# A minibinder for a Trebonia universal stress protein

The binder covers a largely nonpolar surface of a universal stress protein from Trebonia sp.: the C-terminal strand, the helix and loop before it, and part of an earlier helix. Arginines border this patch.

Target: MSTDMPATGDVHLVVGYDGSPPATRALDAAVRLLHGRTGSIEVVYIAHLPAVDMLSADAIAGVEDSFDEVSRDLQAQVRDQLRGREDRWVFARGDGAVPDVLIATAARLRDTHPGDTVAIMVGSSSQAMHRVVGSVAVSLARHADVPIMIVP

Starting design, 64 residues: MEEIRFLNFYFITPDGMRPLRIRFREKDITEESFDKIVERFSERFGVPELVITSDDDFDYELEL

The two are predicted to dock like this:
């Protein structure tokens, strides 16, 4: 039986990505879910500033340079993992809290693709010895208007 | 807090999707509560993947 999401229109998947094994598994699951379907994968790297309250302009510029380098590295990792499917995914950087960025991304996709199905995909916690639901998934379940898929 | 929320946990198994609709008080939407639910019902279902949504009409199947 093929993977079927109950969908009207195309399927758009938002994948939170930080290069970790859980994020890589979530990305693989997104590809599998789109098997034989029209739609897209939006891979989102969330640049989260350290909890530093007083940053100089020089420190901010250094942090932004770091984010740019990480973003390029992660995009290359995603390109390698999704080789042969370049027309099905985009890579984006978001700033802020992870669940907020993912929710905003999903909302934008719903607004720009009326009638399509949108879901958020996250990997399970890397600390879990069991299939544990992490704080990002809980925040998404509390606040998101779209299905949240948790990939072990 | 008195607000009640329903969340659907869809456990994706090789045999299909197993839905579980759970009533929550807002204060009980926590990592601890979710961990207990997932652990208890995943052992029962042997589940590798999970979908959580407030949408009662969600239907998801994964080809295995």
């Amino acid at each position: 039986m093929s993977t079927d999401m109950p969908a009207t229109g195309d399927v758009h998947l938002v994948v939170g990505y930080d290069g970790s094994p859980p994020a890589t598994r979530a990305l693989d699951a997104a590809v599998r879910l789109l098997h034989g379907r029209t739609g897209s994968i939006e891979v989102v790297y969330i640049a989260h500033l350290p909890a530093v309250d007083m940053l100089s302009a020089d420190a901010i510029a250094g942090v932004e340079d770091s984010f740019d380098e990480v973003s390029r590295d992660l995009q290359a990792q995603v390109r390698d993992q999704l080789r042969g499917r370049e027309d099905r995914w985009v890579f984006a950087r978001g700033d802020g809290a992870v669940p907020d960025v993912l929710i905003a991304t999903a909302a934008r996709l719903r607004d720009t693709h009326p009638g399509d199905t949108v879901a958020i995909m996250v990997g399970s916690s890397s600390q879990a010895m069991h299939r544990v639901v992490g704080s990002v998934a809980v925040s998404l379940a509390r606040h998101a208007d779209v299905p949240i898929m948790i990939v072990p | 807090m008195e607000e009640i929320r329903f969340l659907n946990f869809y456990f994706i198994t090789p045999d299909g999707m197993r839905p579980l609709r759970i009533r929550f008080r807002e204060k009980d939407i926590t990592e601890e509560s979710f961990d207990k639910i997932v652990e208890r019902f995943s052992e029962r279902f042997g589940v590798p993947e999970l979908v959580i949504t407030s949408d009662d009409d969600f239907d998801y199947e994964l080809e295995l």

The binder's third strand pairs with the target's C-terminal strand, and its first helix lies against the neighboring loop and helix. Each variant mutates the baseline, the best binder so far. All structures and outcomes here come from computation, not measurement.

## 1. Phe34Leu

Binder Phe34, in the first helix, rests on target Val133, Val138 and Ala141. Compared with the starting design, Phe34Leu is predicted to enhance affinity, and it becomes the baseline.

Leucine keeps only the Val133 contact, but binder Glu31 and Asp35 now reach target Arg131. The smaller side chain may let the helix settle closer to that loop.

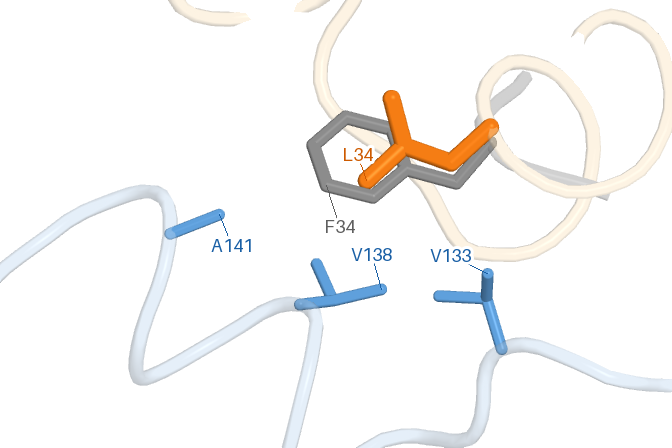
Phe34Leu beside target Val133, Val138 and Ala141, with the old side chain gray, the new one orange and target residues blue. Dashes in these pictures mark polar contacts in a single prediction; the text counts only contacts that most of the models share.

## 2. Ile52Tyr

Binder Ile52, in the third strand, makes a backbone hydrogen bond with target Ile148. The complex bearing Ile52Tyr is likely far looser than the baseline's, so the mutation is dropped.

The prediction cannot place this binder reliably. Tyrosine may be too bulky for the seam between the paired strands.

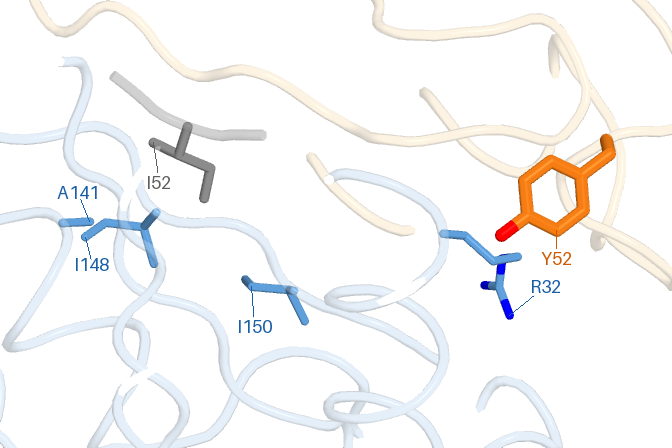
Ile52Tyr laid onto the earlier pose, with target Arg32, Ala141, Ile148 and Ile150.

## 3. Val38Lys

Binder Val38, in the first helix, touches target Val132. For binding, Val38Lys is predicted to be strongly detrimental, and valine stays.

No dependable binding mode emerges. Lysine puts a positive charge against a nonpolar side chain and near target Arg131, probably a poor match for both.

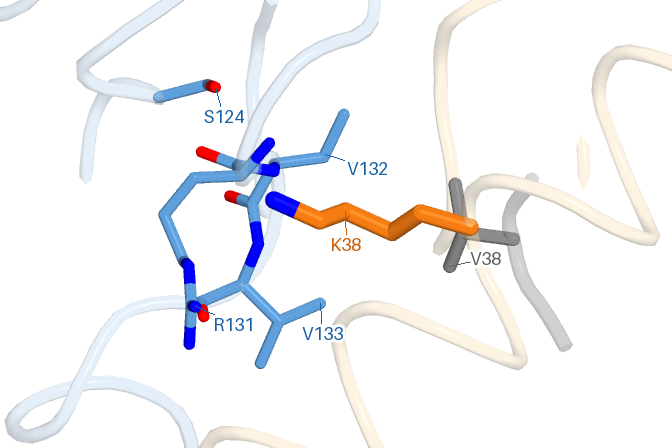
Val38Lys laid onto the earlier pose, with target Arg131, Val132 and Val133.

## 4. Thr53Val

Binder Thr53, in the third strand, lies against target Pro147. Thr53Val is predicted to enhance affinity greatly and becomes the baseline.

The pose shifts, and the strand pairing slips by one residue. Binder Val53 now makes the backbone bond to target Ile148, while Val51 takes over from Leu50 in bonding to target Ile150. Binder Leu50 meets target Leu33 and Met149, and the salt bridge from binder Glu49 to target Arg32 is lost. Valine resembles threonine with a methyl in place of the hydroxyl, which plausibly makes it easier to bury in this register.

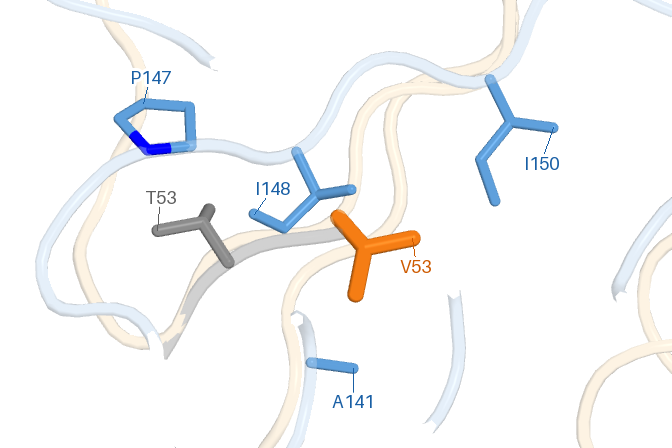
Thr53Val with target Ala141, Pro147, Ile148 and Ile150.

## 5. Ile52Val

In the new register, binder Ile52 sits against target Met149. The complex bearing Ile52Val is likely about as tight as the baseline's, and isoleucine is retained.

Valine keeps the contact. Both residues are beta-branched and suit a strand, and the extra carbon appears to add little.

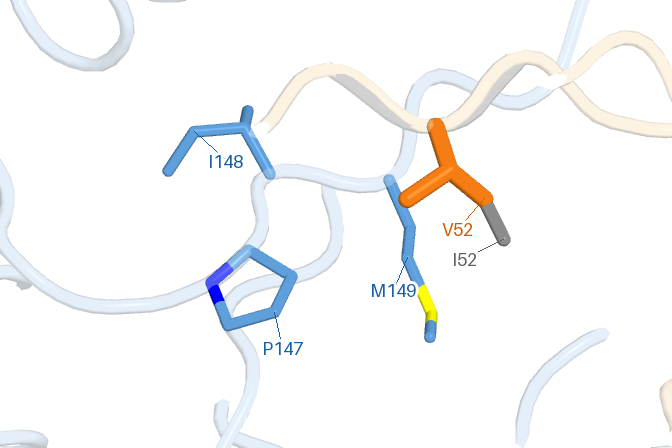
Ile52Val with target Pro147, Ile148 and Met149.

## 6. Tyr60Lys

Binder Tyr60, in the C-terminal tail, touches target Val11 and Arg37. Tyr60Lys is predicted to be neutral for binding and is not adopted.

Lysine finds no lasting partner, while binder Phe58 picks up target Thr117. The ring's contacts seem dispensable.

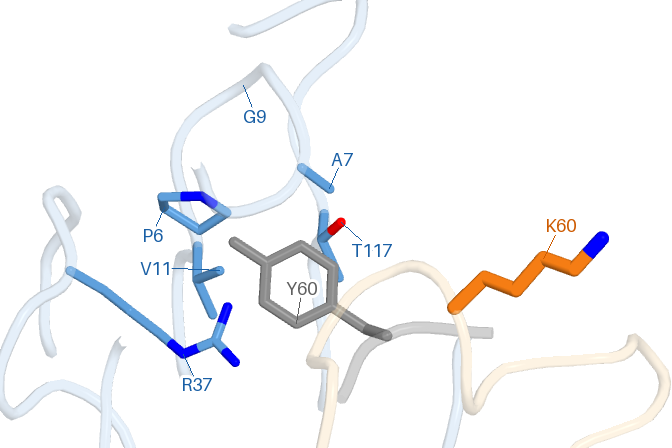
Tyr60Lys with target Val11, Arg37 and Thr117.

## 7. Ile12Val/Tyr60Phe/Glu63Leu

Binder Ile12, in the first strand, has no stable target contact. In the tail, Tyr60 touches target Val11 and Arg37, and Glu63 grazes target Arg32 and Leu33. Ile12Val/Tyr60Phe/Glu63Leu is predicted to preserve affinity, leaving the baseline unchanged.

Val12 and Phe60 hold no target residue, but Leu63 reaches target Val11 and Met149. Binder Phe58, Glu61 and Leu62 each lose a contact, so the tail may simply trade one arrangement for another.

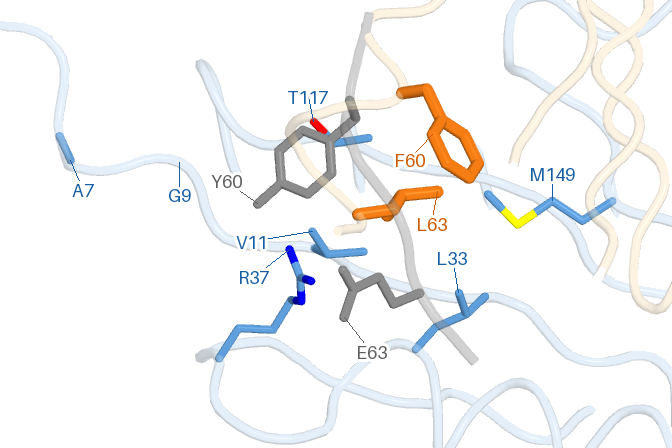
Tyr60Phe and Glu63Leu with target Val11, Leu33, Arg37 and Met149.

## 8. Asp35Asn

Binder Asp35, in the first helix, touches target Arg131 and Val133 and hydrogen-bonds to the backbone of Val132 and Val133. The complex bearing Asp35Asn is likely no different in strength, and the baseline stands.

Asparagine keeps all these contacts, suggesting that the loop needs a hydrogen-bonding partner more than a negative charge.

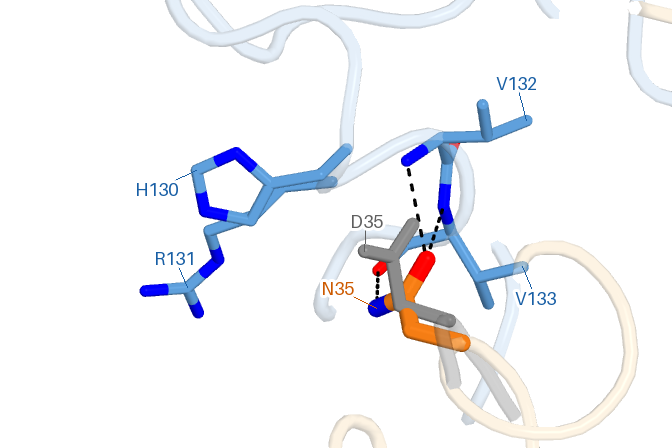
Asp35Asn with target Arg131, Val132 and Val133.

## 9. Ile29Val/Asp55Ala/Leu64Ile

All three are binder loop positions. Ile29 lies against target Arg142 and bonds to it through the backbone, Asp55 brushes target Ala144, and Leu64 touches target Ala29 and Leu33. Ile29Val/Asp55Ala/Leu64Ile is predicted to be detrimental to binding and is discarded.

Val29 still holds Arg142, but Ala55 and Ile64 have no consistent partners. Binder Arg5 and Glu26 also lose interactions around target Arg142. Either set of losses could matter, and no single mutation can be blamed.

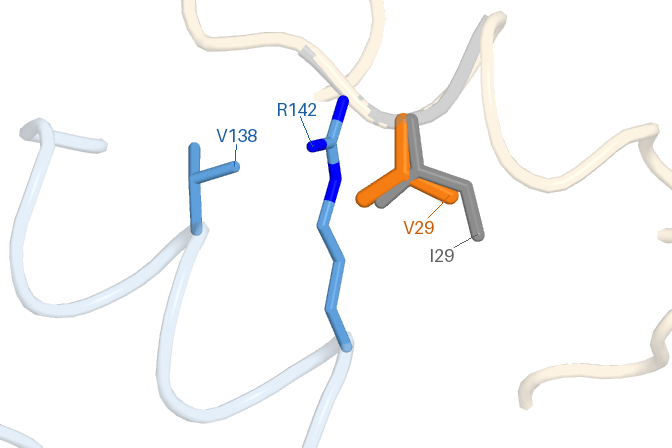
Ile29Val with target Val138 and Arg142.

## 10. Val51Ile

Binder Val51, in the third strand, pairs through its backbone with target Ile150. Val51Ile is predicted to preserve affinity and is not carried forward.

The hydrogen bond persists, as expected for a main-chain interaction when one strand-favoring residue replaces another.

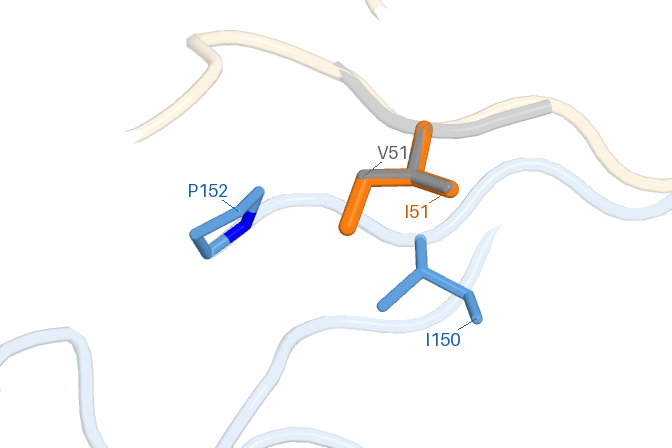
Val51Ile with target Ile150 and Pro152.

## 11. Tyr60Asn

The baseline's Tyr60 still touches target Val11 and Arg37. The complex bearing Tyr60Asn is likely as tight as the baseline's, and tyrosine stays.

Asparagine makes a hydrogen bond to target Thr117 instead. As with lysine, losing the ring appears to cost little.

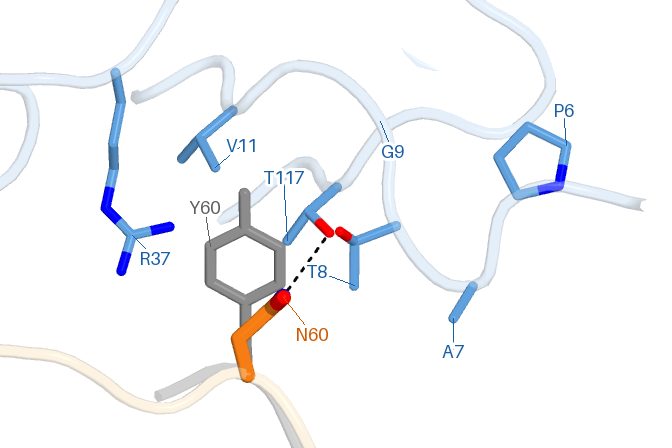
Tyr60Asn with target Val11, Arg37 and Thr117.

## 12. Glu31Ile/Asp35Asn/Leu62Ile

Binder Glu31, in the first helix, forms a salt bridge with target Arg131, touches Gly134, Ser135 and Val138, and bonds to the Ser135 backbone. Binder Asp35 holds the target's Arg131–Val133 loop, and Leu62, in the tail, touches target Leu33. Glu31Ile/Asp35Asn/Leu62Ile is predicted to be beneficial for binding, and all three enter the baseline.

Ile31 gives up both polar interactions but covers the same three residues, while Asn35 and Ile62 keep their predecessors' contacts. Asp35Asn was neutral alone, which points toward the other two. A nonpolar side chain may suit target Val138 better than a carboxylate does, but Glu31Ile is not tested separately.

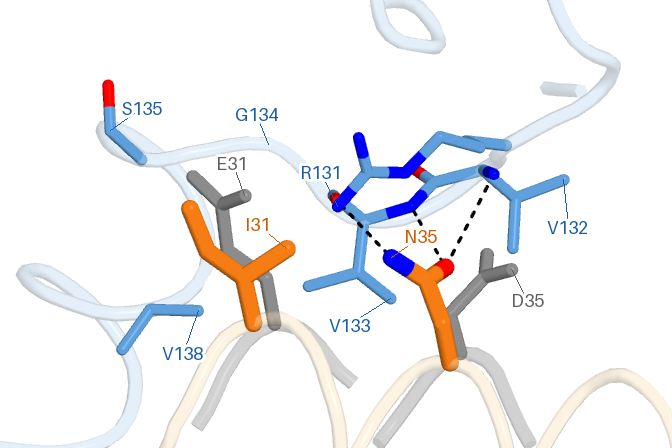
Glu31Ile and Asp35Asn with target Arg131, Val133, Gly134, Ser135 and Val138.

## 13. Pro48Tyr

Binder Pro48, in the loop before the third strand, only skims target Pro152. Pro48Tyr is predicted to reduce affinity sharply and is dropped.

Tyrosine makes equally little contact. Elsewhere some interactions appear and others vanish, including the salt bridge from binder Glu26 to target Arg142. The local contacts do not explain so large a change; proline's rigidity may help position the strand.

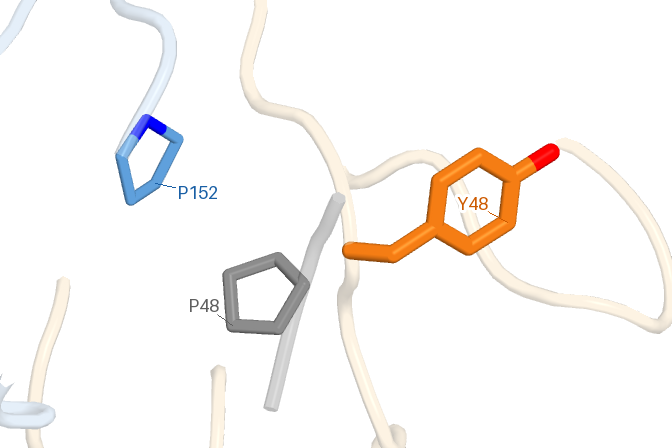
Pro48Tyr with target Pro152.

## 14. Ile29Trp

Binder Ile29, just before the first helix, leans on target Arg142. The complex bearing Ile29Trp is likely much looser than the baseline's, so isoleucine stays.

Tryptophan touches target Ala141 and Arg142 and adds a backbone bond to the latter. However, the pose shifts and binder Glu26 stops packing against Arg142. The large ring probably fits only by displacing the binder.

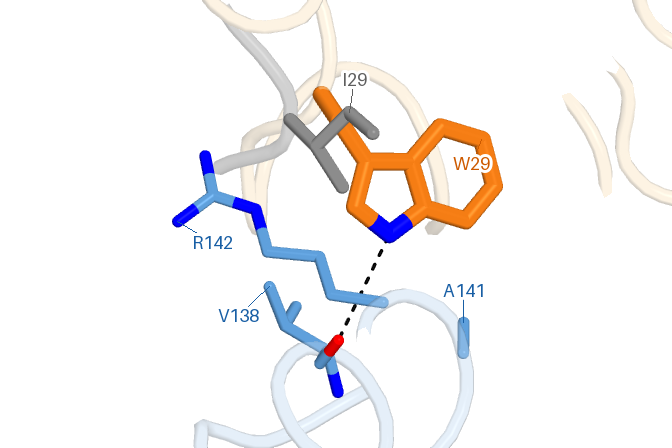
Ile29Trp with target Val138, Ala141 and Arg142.

## 15. Asp59Arg

Binder Asp59, in the tail, has no regular target partner. Asp59Arg is predicted to be neutral for binding and is not kept.

Arginine merely brushes target Pro6. The position is presumably exposed enough to accept either charge.

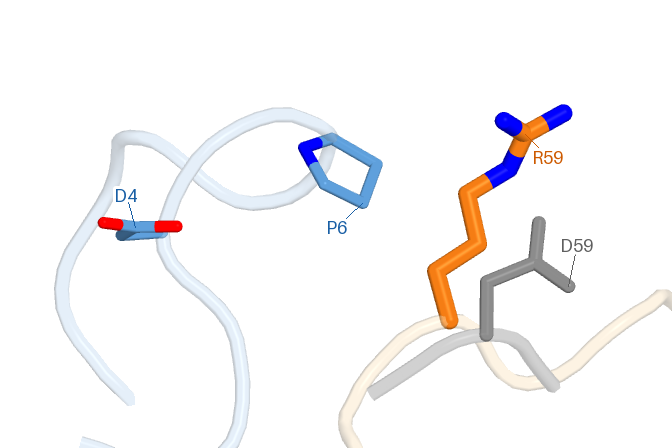
Asp59Arg with target Asp4 and Pro6.

## 16. Met17Val

Binder Met17, in the second strand, makes no sustained contact with the target. Met17Val is predicted to preserve affinity, and methionine remains.

Valine makes none either, consistent with a position outside the interface.

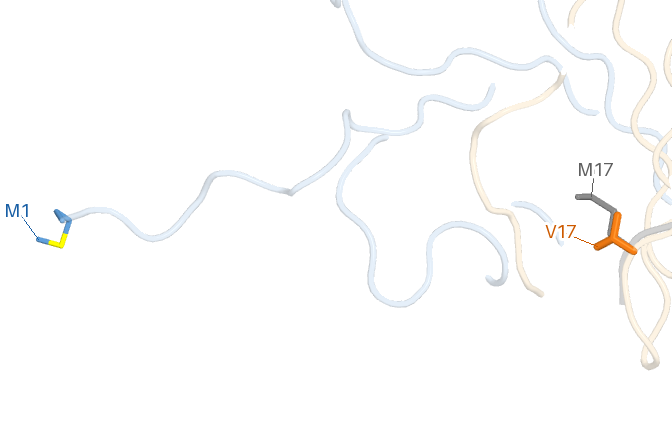
Met17Val with target Met1.

## 17. Tyr60Lys/Glu61Asp/Leu64Ile

In the binder's tail, Tyr60 now touches target Ala7 and hydrogen-bonds to Thr117. Glu61 makes a backbone bond to target Arg37, and Leu64 makes one to target Arg32 while packing against Arg32 and Leu33. The complex bearing Tyr60Lys/Glu61Asp/Leu64Ile is likely looser than the baseline's, and the set is discarded.

Lys60 and Asp61 disengage, Ile64 keeps only Leu33, and binder Phe58 loses target Met149. Tyr60Lys was neutral on an earlier baseline, whereas both variants containing Leu64Ile are predicted to lose affinity. That casts suspicion on Leu64Ile without isolating it.

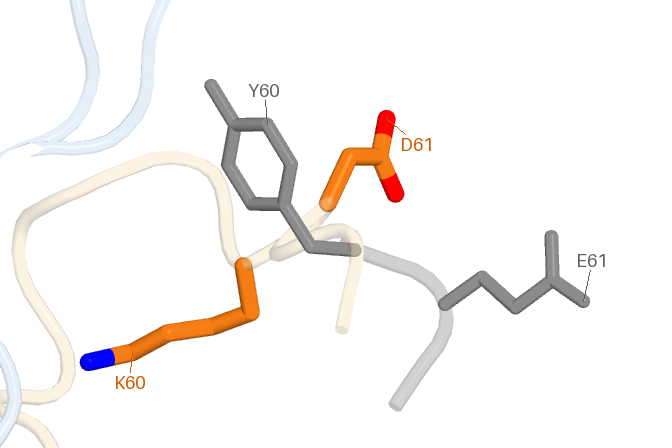
Tyr60Lys and Glu61Asp, with the old binder laid onto the new pose and no target residue close enough to draw.

## 18. Phe58Tyr

Binder Phe58, in the loop after the third strand, rests on target Pro147 and Met149. Phe58Tyr is predicted to be highly detrimental to binding, and phenylalanine is kept.

Tyrosine holds neither contact, and binder Leu50 loses target Val151. The added hydroxyl probably lacks room or a hydrogen-bonding partner on this nonpolar patch.

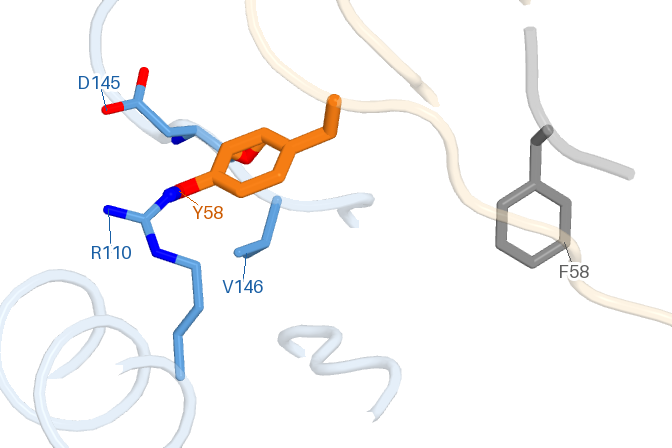
Phe58Tyr, with the old binder laid onto the new pose, and target Arg110, Asp145 and Val146.

## The final design

The best design is variant 12, which carries Glu31Ile/Phe34Leu/Asp35Asn/Thr53Val/Leu62Ile relative to the start. Its interface is modelled with confidence, and it is predicted to bind far more tightly than the starting design.

Final sequence: MEEIRFLNFYFITPDGMRPLRIRFREKDITIESLNKIVERFSERFGVPELVIVSDDDFDYEIEL

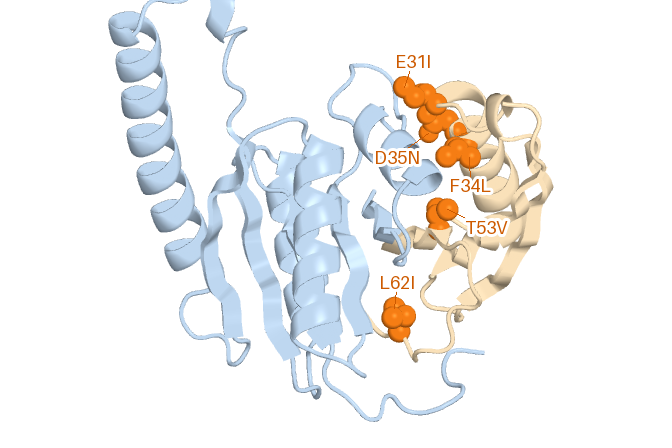
The final complex, with the target pale blue, the binder pale orange and side chains that differ from the start as orange spheres.

## What the target wants from a binder

The predictions favor a strand of beta-branched, nonpolar residues paired with target Ile148 and Ile150. Valine at binder position 53 gives the largest predicted gain, and valine or isoleucine serves at 51 and 52. Beside the strand, binder Phe58 covers target Pro147 and Met149.

Against the target's Arg131–Val138 stretch, they favor aliphatic side chains on the binder's helix: leucine at 34, valine at 38 and, less certainly, isoleucine at 31. Position 35 takes aspartate or asparagine to bond with the loop backbone. Binder Arg5, Glu26 and Ile29 surround target Arg142, and the tail reaches target Arg32 and Leu33, where keeping Leu64 looks prudent. Binder positions 17, 59 and 60 appear tolerant.

The predictions disfavor large rings at binder position 29 and, at least in the original register, at 52. They also argue against lysine at 38, tyrosine in place of Pro48, and a hydroxyl on the ring at 58.